The binder covers a largely hydrophobic patch on a DUF4864 domain-containing protein from Marivivens, formed by helices, an adjoining loop and a stretch of β-strand. The binder is a nanobody (VHH) of 118 residues. All structures and binding outcomes here come from computation, not measurement.

Target sequence: MKTPIALILSLAALPVAAQDTSAIADIIDEQMQAFEARDIDRAFSFASPSLQRMFGSAEIFGHMVENGYSTVWNNTSVSYLALRQERGQWVQRVMVQDAEGAIVLFDYYMIENGDSWQIDAVTPIDVPAGMA

Starting design: QVQLQESGGGLVQAGGSLRLSCAASAADFSSYYMGWYRQAPGKERAAAAAAGPGGSTPAADSVKGRFTISRDNAKNTVYLQMNSLKPEDTAVYYCAAIPLAYLGYIYWGQGTQVTVSS

Folding the sequences together gives this model.
């Protein structure tokens, strides 16, 4: 019985899109780690210029995340689901679990800036009707 | 889906006070993160103070202790109380609403001019 993982042979033939998936997930993962560490300046640095202008400072951005996106603020587990294009923009679906065990799905809208990715918008998918 | 109307701007002496109001037409006002932004001549628009549906109300360092944002969910209104005004506070003040259901989109009011004379 040799290395029977024929499934991995297709890995060498994967398109460049799989590498873009990893790069997008890496940016989101770094921001989640920044929230966990309470490094709000670093978390804010992953936001697009447009999103940064919207909040004007890391302090106001962090306040909005803490009050409106608490599962992200208190994240303990992050899973990367479907990646799709919507109107020419890459959208990464993310499942986030917090320390209380709450689970929320989000769509992260990504833009490319030079050699990197930035977070341009975020929308919760399973928001209770009273919050939508 | 929300319309914002500011009021209360005007001319005021340095050291004086002014209260801005922003009436929001929204089906669910509690679903918005509210803020006051200002744009001084020759500068970019910057956040001055914000109020989520919860209790805390962060403010920019330049206005902390002088400006107080408050939010009345029953009246769909957000206020900015400005005390100890300085000439550097001269700006157009904008009410803003960010939907909690979509972070990346912002509704702006038309703005109200505040002019602080020395």
């Amino acid at each position: 019985m040799k290395t029977p993982i024929a499934l991995i042979l297709s890995l060498a033939a994967l398109p460049v899109a799989a590498q873009d998936t990893s790069a997008i997930a890496d940016i989101i993962d770094e921001q989640m780690q920044a929230f966990e560490a309470r490094d709000i300046d670093r978390a804010f640095s992953f936001a697009s210029p447009s999103l940064q202008r919207m909040f004007g400072s890391a302090e106001i951005f962090g306040h909005m995340v803490e009050n409106g996106y608490s599962t992200v603020w208190n994240n303990t587990s992050v899973s990367y689901l479907a990646l799709r294009q919507e109107r020419g923009q890459w959208v990464q679906r993310v499942m986030v679990q917090d320390a209380e065990g709450a689970i929320v799905l989000f769509d992260y809208y990504m833009i490319e800036n030079g050699d990197s990715w930035q977070i341009d918008a975020v929308t919760p998918i399973d928001v209770p009707a009273g919050m939508a | 889906q929300v319309q914002l109307q500011e009021s209360g701007g005007g001319l005021v002496q340095a050291g004086g006070s002014l209260r801005l109001s922003c009436a929001a037409s929204a089906a669910d006002f509690s679903s918005y993160y509210m803020g006051w932004y200002r744009q001084a001549p020759g500068k970019e628009r910057a956040a001055a103070a914000a109020a989520g549906p919860g209790g805390s109300t962060p403010a920019a360092d330049s206005v902390k202790g002088r400006f107080t944002i408050s939010r009345d969910n029953a009246k769909n209104t957000v206020y900015l109380q400005m005390n100890s005004l300085k000439p550097e506070d001269t700006a157009v003040y904008y009410c803003a609403a960010i939907p909690l259901a979509y972070l990346g989109y912002i509704y702006w009011g038309q703005g109200t001019q505040v002019t602080v004379s020395s």

Residues are numbered sequentially along each chain, not by an antibody scheme. At the start, the binder's CDR1 and CDR2 meet the target helix bearing Ile60, His63 and Met64, while CDR3 reaches the target's Met54, Phe55, Tyr69 and the strand around Val122. Each variant is built on the current lead, the best design up to that point.

## Variant 1: A59L

The binder's Ala59, in CDR2, only grazes the target's Glu59. Relative to the current lead, A59L is predicted to disfavor complex formation, and it is dropped. No reliable pose emerges, though a larger, greasy side chain may be a poor neighbor for a carboxylate.

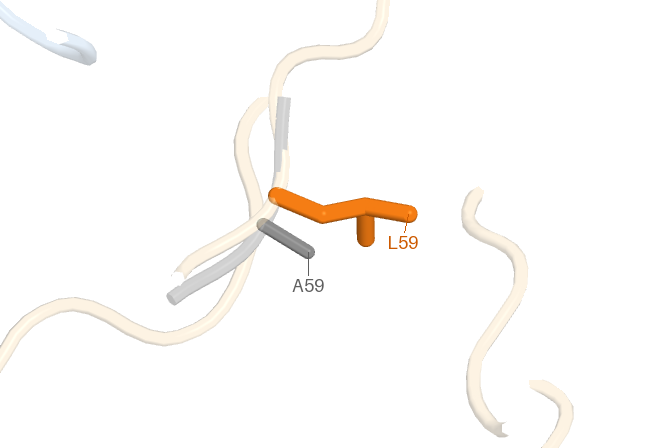
A59L is shown with no target residue near enough to draw; close-ups use gray for the old side chain, orange for the new and blue for the target. Each close-up shows one of several predicted models, with close polar atoms joined by dashes; some don't hold up in repeat predictions, and the text doesn't count them.

## Variant 2: S31W and G104H

Ser31 in CDR1 has no steady contact, and Gly104 in CDR3 brushes the target's Leu51, Met54, Asp120 and Ala121. The computed result for S31W with G104H is a loss in binding, so the lead stands. The variant has no dependable pose. Histidine may not fit where glycine sits, but the tryptophan could also be responsible.

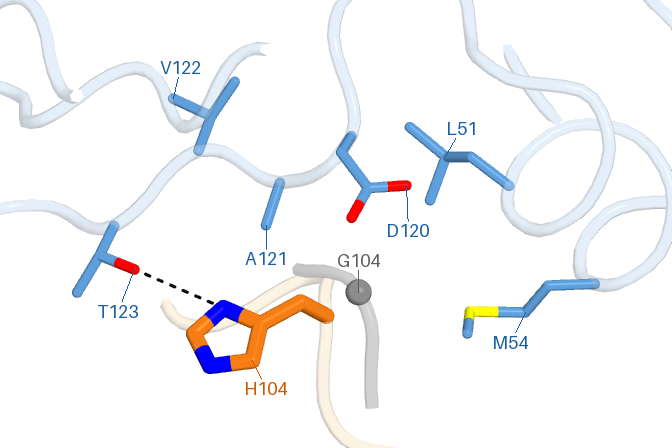
G104H is shown with the target's Leu51, Met54 and Asp120 to Thr123.

## Variant 3: L100V and L103Y

Both of these CDR3 leucines hydrogen-bond through their backbones to the target's Tyr69. Leu103 also lies against Phe55, Met64, Tyr69 and Val122, and pairs backbone to backbone with Val122. Of the current lead and this variant, the better predicted binder is the lead. The variant cannot be placed with confidence. Tyrosine may be too large or polar for that hydrophobic pocket, although L100V is not tested separately.

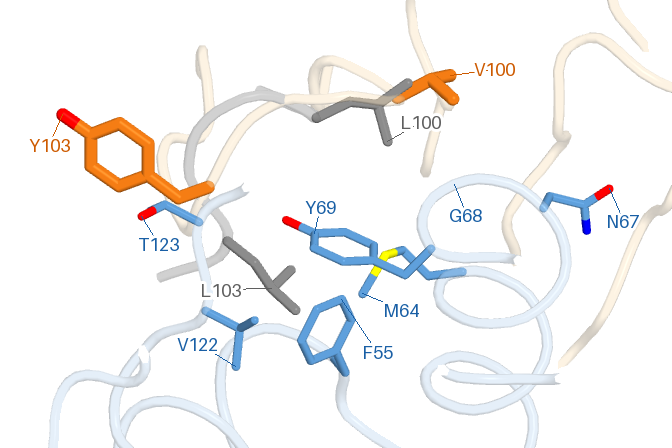
L103Y and L100V are shown with target residues including Phe55, Met64, Tyr69 and Val122.

## Variant 4: G52S and Y102L

Gly52 in CDR2 lightly touches the target's His63, and Tyr102 in CDR3 rests on its Tyr109 and Ala121. With G52S and Y102L, the modelled interaction loses strength against the current lead, and neither change is kept. With no trustworthy pose, crowding near His63 cannot be told apart from a poor fit of leucine at 102.

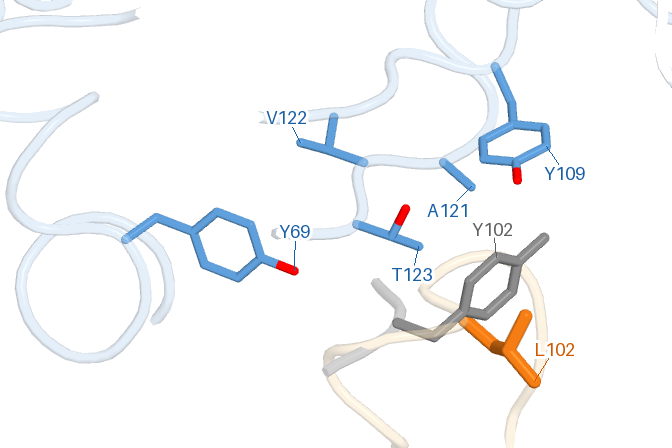
Y102L is shown with the target's Tyr69, Tyr109 and Ala121 to Thr123.

## Variant 5: Y102R

Tyr102, which lies on the target's Tyr109 and Ala121, now changes alone. With Y102R, affinity is expected to rise, and the variant becomes the lead. Arg102 only skims the target's Tyr69, Val122 and Thr123. The binder's Leu100 gains packing on Gly68, while its Ala101 loses a backbone hydrogen bond to Thr123. These contacts do not readily explain the gain; a flexible side chain may let the loop settle differently.

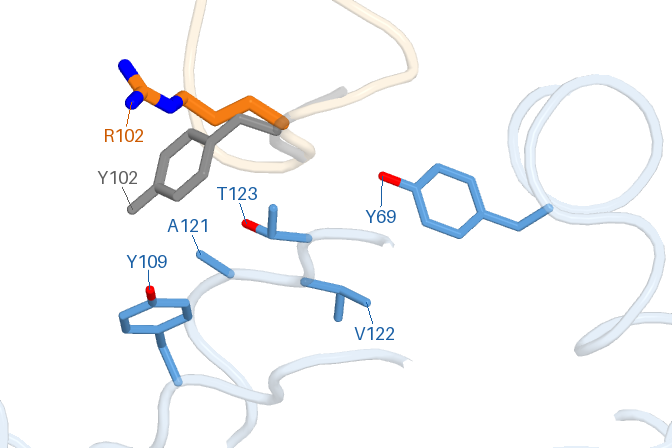
Y102R is shown with the target's Tyr69, Tyr109 and Ala121 to Thr123.

## Variant 6: I98L and Y105F

In CDR3, Ile98 presses on the target's Met54 and Phe55, and Tyr105 just reaches Met54. In the model, I98L with Y105F strongly disfavors complex formation, and the lead is unchanged. No credible pose results. Both changes look conservative, but leucine branches farther from the backbone than isoleucine, which could spoil a close fit. The part played by Y105F is unknown.

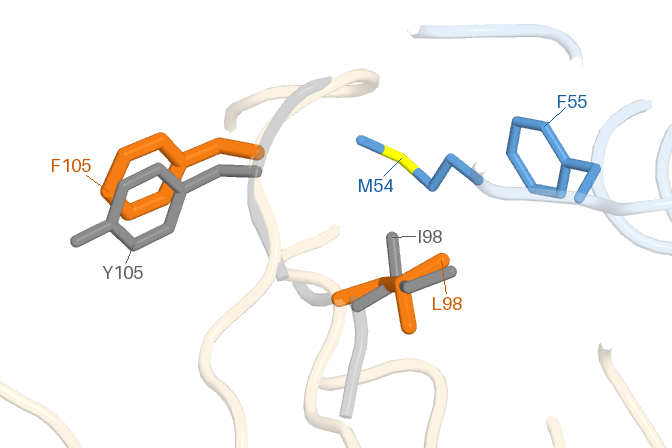
I98L and Y105F are shown with the target's Met54 and Phe55.

## Variant 7: Y33H

Tyr33 in CDR1 packs against the target's Phe55, His63 and Met64, and hydrogen-bonds to His63 and the backbone of Ile60. For Y33H, the predicted result is a large loss in binding, and the change is discarded. The pose is uncertain. Histidine is aromatic and can form hydrogen bonds, but is probably too short to reach the same partners.

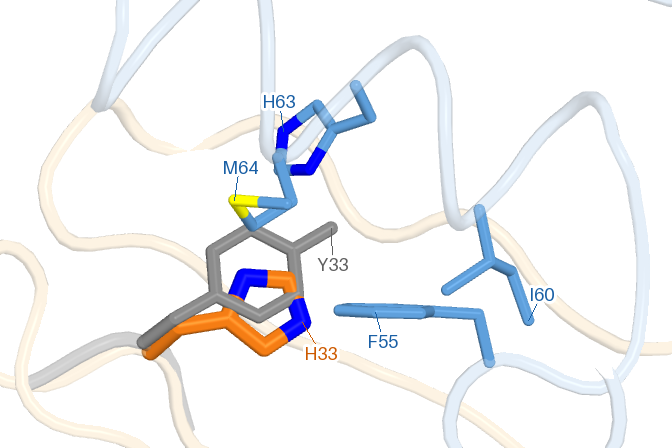
Y33H is shown with the target's Phe55, Ile60, His63 and Met64.

## Variant 8: S56N and Y105A

Ser56 in CDR2 hydrogen-bonds to the target's His63 through both backbone and side chain, while Tyr105 has only marginal contact with Met54. Between this variant and the current lead, the prediction favors the variant, and both changes carry forward. Asn56 keeps the backbone bond and trades the side-chain bond for packing on His63. Ala105 still grazes Met54, so the tyrosine ring seems dispensable. Neither change can be credited alone.

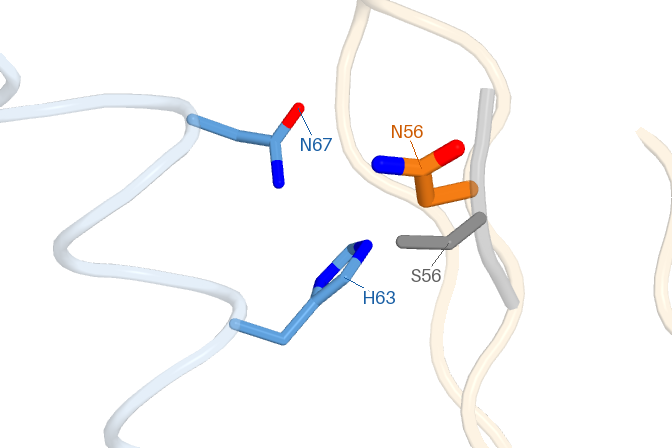
S56N is shown with the target's His63 and Asn67.

## Variant 9: L103I

Leu103 sits among the target's Phe55, Met64, Tyr69 and Val122, with backbone hydrogen bonds to the last two. The computed interaction of the L103I variant gains strength, making it the new lead. Ile103 retains the packing on Phe55, Met64 and Tyr69 and the backbone pairing with Val122, but gives up the Val122 packing and the Tyr69 bond. The binder's Arg102 now lies against the target's Tyr109. A β-branched residue favors an extended backbone, which may suit pairing with the target strand.

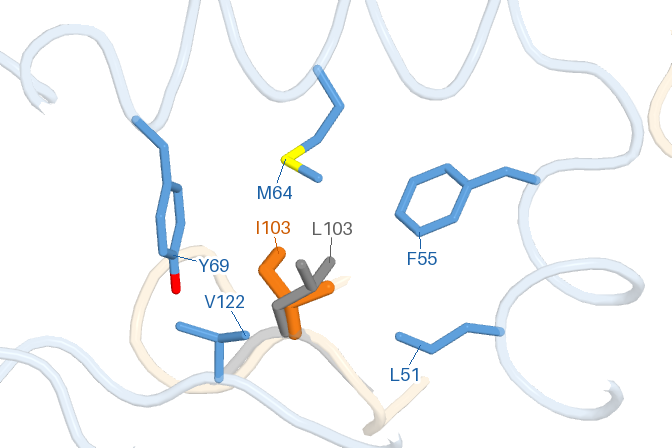
L103I is shown with the target's Leu51, Phe55, Met64, Tyr69 and Val122.

## Variant 10: Y33S and R102W

Tyr33 packs and hydrogen-bonds around the target's His63, and Arg102 leans on its Tyr109. Should the binder carry Y33S and R102W, its predicted affinity falls sharply, so both are dropped. No convincing pose is found. Given Y33H, losing the tyrosine could be enough to explain this, though the bulky tryptophan may contribute.

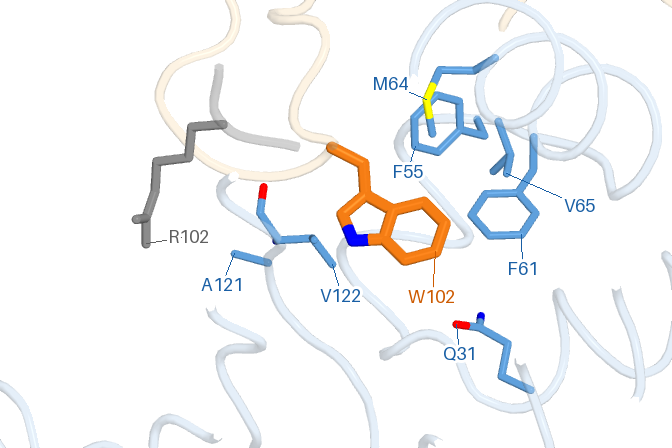
R102W is shown with the variant laid onto the earlier design's pose, among target residues including Phe55, Phe61, Met64 and Val122.

## Variant 11: I98M

Ile98 lies against the target's Met54 and Phe55. Relative to the current lead, I98M is computed to disfavor binding heavily, and isoleucine stays. Met98 reaches the same residues, but the binder's Tyr33 loses its packing on Phe55. Together with the I98L variant, this suggests that isoleucine's compact shape supports the neighboring contacts in a way that hydrophobicity alone does not.

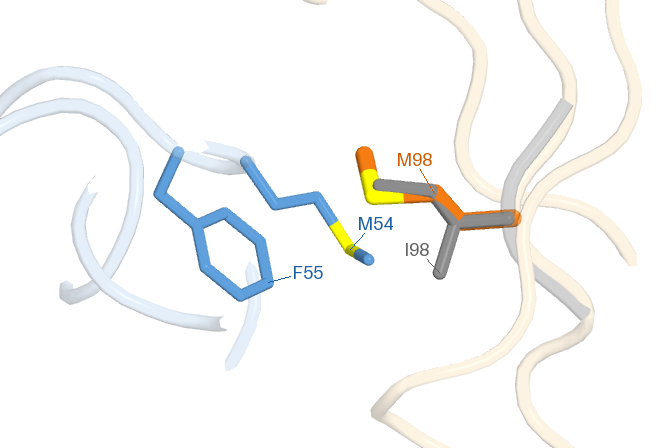
I98M is shown with the target's Met54 and Phe55.

## Variant 12: N56S and P58A

In CDR2, Asn56 makes a backbone hydrogen bond to the target's His63, and Pro58 rests on Glu59, Ile60 and His63. The modelled result for N56S with P58A is a large gain in binding, and this variant takes the lead. The restored Ser56 keeps the backbone bond and adds side-chain bonds to His63 and Asn67. Ala58 still packs on Ile60 and His63, and the binder's Thr57 gains a backbone bond to His63. Removing the proline may free CDR2 to fit the helix better, but the changes are not separated.

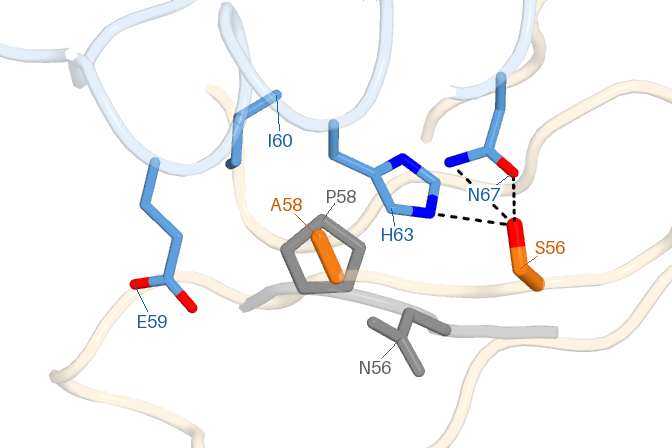
P58A and N56S are shown with the target's Glu59, Ile60, His63 and Asn67.

## Variant 13: Y33Q

Tyr33 still contacts the target's Phe55, Ile60, His63 and Met64. Of the current lead and the Y33Q variant, the lead is by far the better predicted binder and is retained. Gln33 packs only on Met64 and makes none of the tyrosine's hydrogen bonds, and the binder's Leu100 loses its packing on Tyr69. A flexible amide apparently cannot replace a rigid ring tipped with a hydroxyl.

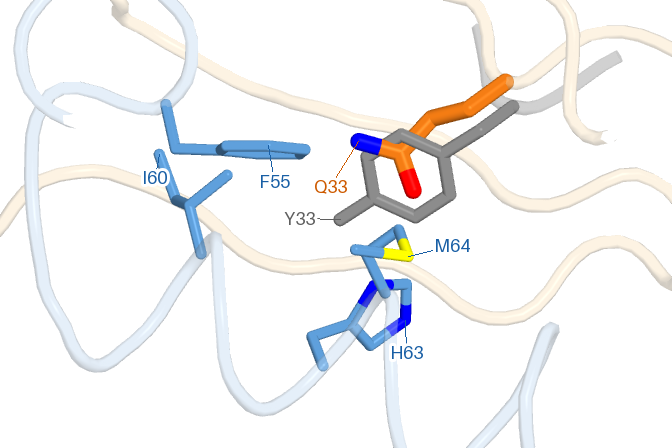
Y33Q is shown with the target's Phe55, Ile60, His63 and Met64.

## Variant 14: S56T

Ser56 hydrogen-bonds to the target's His63 and Asn67. The S56T variant keeps about the same predicted strength as the current lead, which stays in place. Thr56 makes the same bonds, so the hydroxyl seems to do the work while the extra methyl is tolerated.

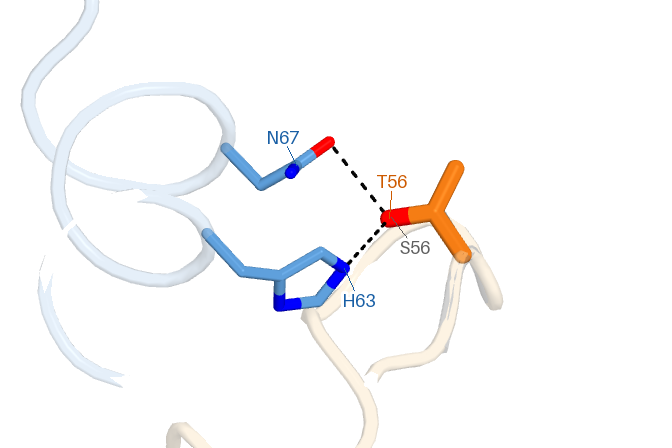
S56T is shown with the target's His63 and Asn67.

## Variant 15: A101Y

Ala101 in CDR3 skims the target's Tyr69, Val122, Thr123 and Pro124. With A101Y, affinity is expected to hold roughly steady, and the change is not adopted. Tyr101 makes only glancing contact with Val122 to Pro124, while the binder's Leu100 picks up packing on Met64. The ring probably points mostly toward solvent.

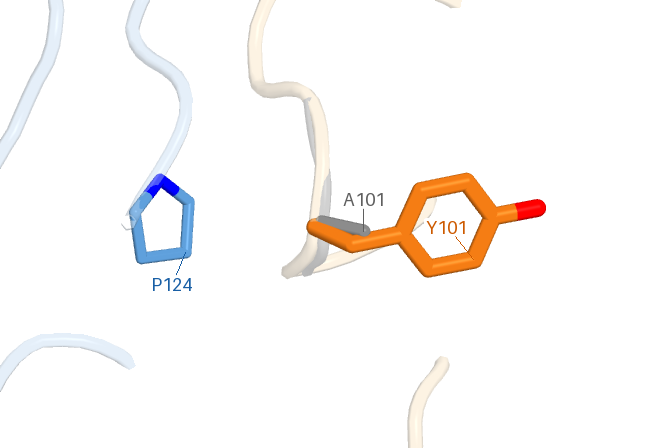
A101Y is shown with the target's Pro124.

## Variant 16: Y33K

Tyr33 lies on the target's Phe55, His63 and Met64, with hydrogen bonds to His63 and the Ile60 backbone. Y33K is predicted to disfavor complex formation severely and is set aside. No reliable pose is obtained. Lysine has the length but lacks the ring, and would likely bring a charge into a mostly nonpolar site.

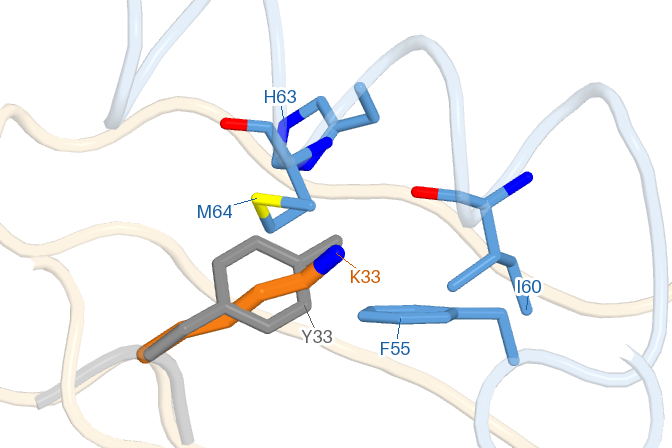
Y33K is shown with the variant laid onto the earlier design's pose, beside the target's Phe55, Ile60, His63 and Met64.

## The final design

The best design overall is variant 12, which differs from the start by P58A, Y102R, L103I and Y105A. It is predicted to bind far better than the starting design, with a confidently modelled interface.

Final sequence: QVQLQESGGGLVQAGGSLRLSCAASAADFSSYYMGWYRQAPGKERAAAAAAGPGGSTAAADSVKGRFTISRDNAKNTVYLQMNSLKPEDTAVYYCAAIPLARIGAIYWGQGTQVTVSS

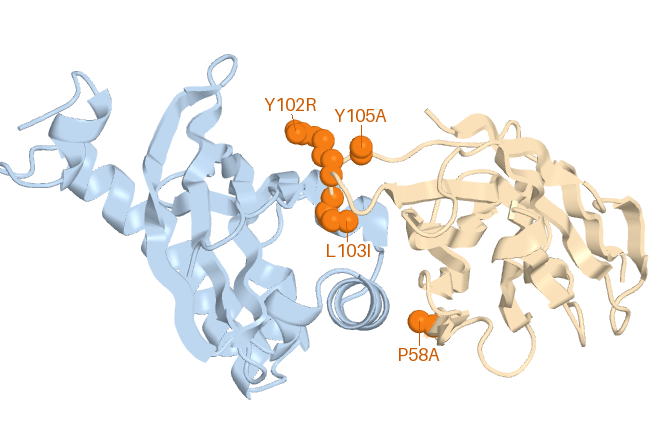
The final complex is shown with the target in pale blue, the binder in pale orange and the side chains that differ from the start as orange spheres.

## What this target wants from a binder

The predictions favor close hydrophobic packing on the target's Met54, Phe55, Met64 and Tyr69, alongside hydrogen bonds around His63. On the binder, that means tyrosine at 33, combining a ring with a hydroxyl, and isoleucine at both 98 and 103, the latter pairing its backbone with the target's Val122. In CDR2 they favor serine or threonine at 56, within reach of the target's His63 and Asn67, together with alanine at 58. Arginine is preferred to tyrosine at 102, alanine suffices at 105, and 101 accepts either alanine or tyrosine.

The binder's Leu100 packs on the target's Gly68 and Tyr69, and its Tyr37 and Ile106 on Met54. Its Lys64 forms a salt bridge with the target's Glu59, which also has the binder's like-charged Asp61 nearby. None of these binder residues is tested alone.

The predictions argue most strongly against replacing Tyr33 or Ile98, even with similar residues, and also against leucine at 59. Larger side chains at Gly52 and Gly104 and tyrosine at 103 deserve caution, though each appears only alongside another change.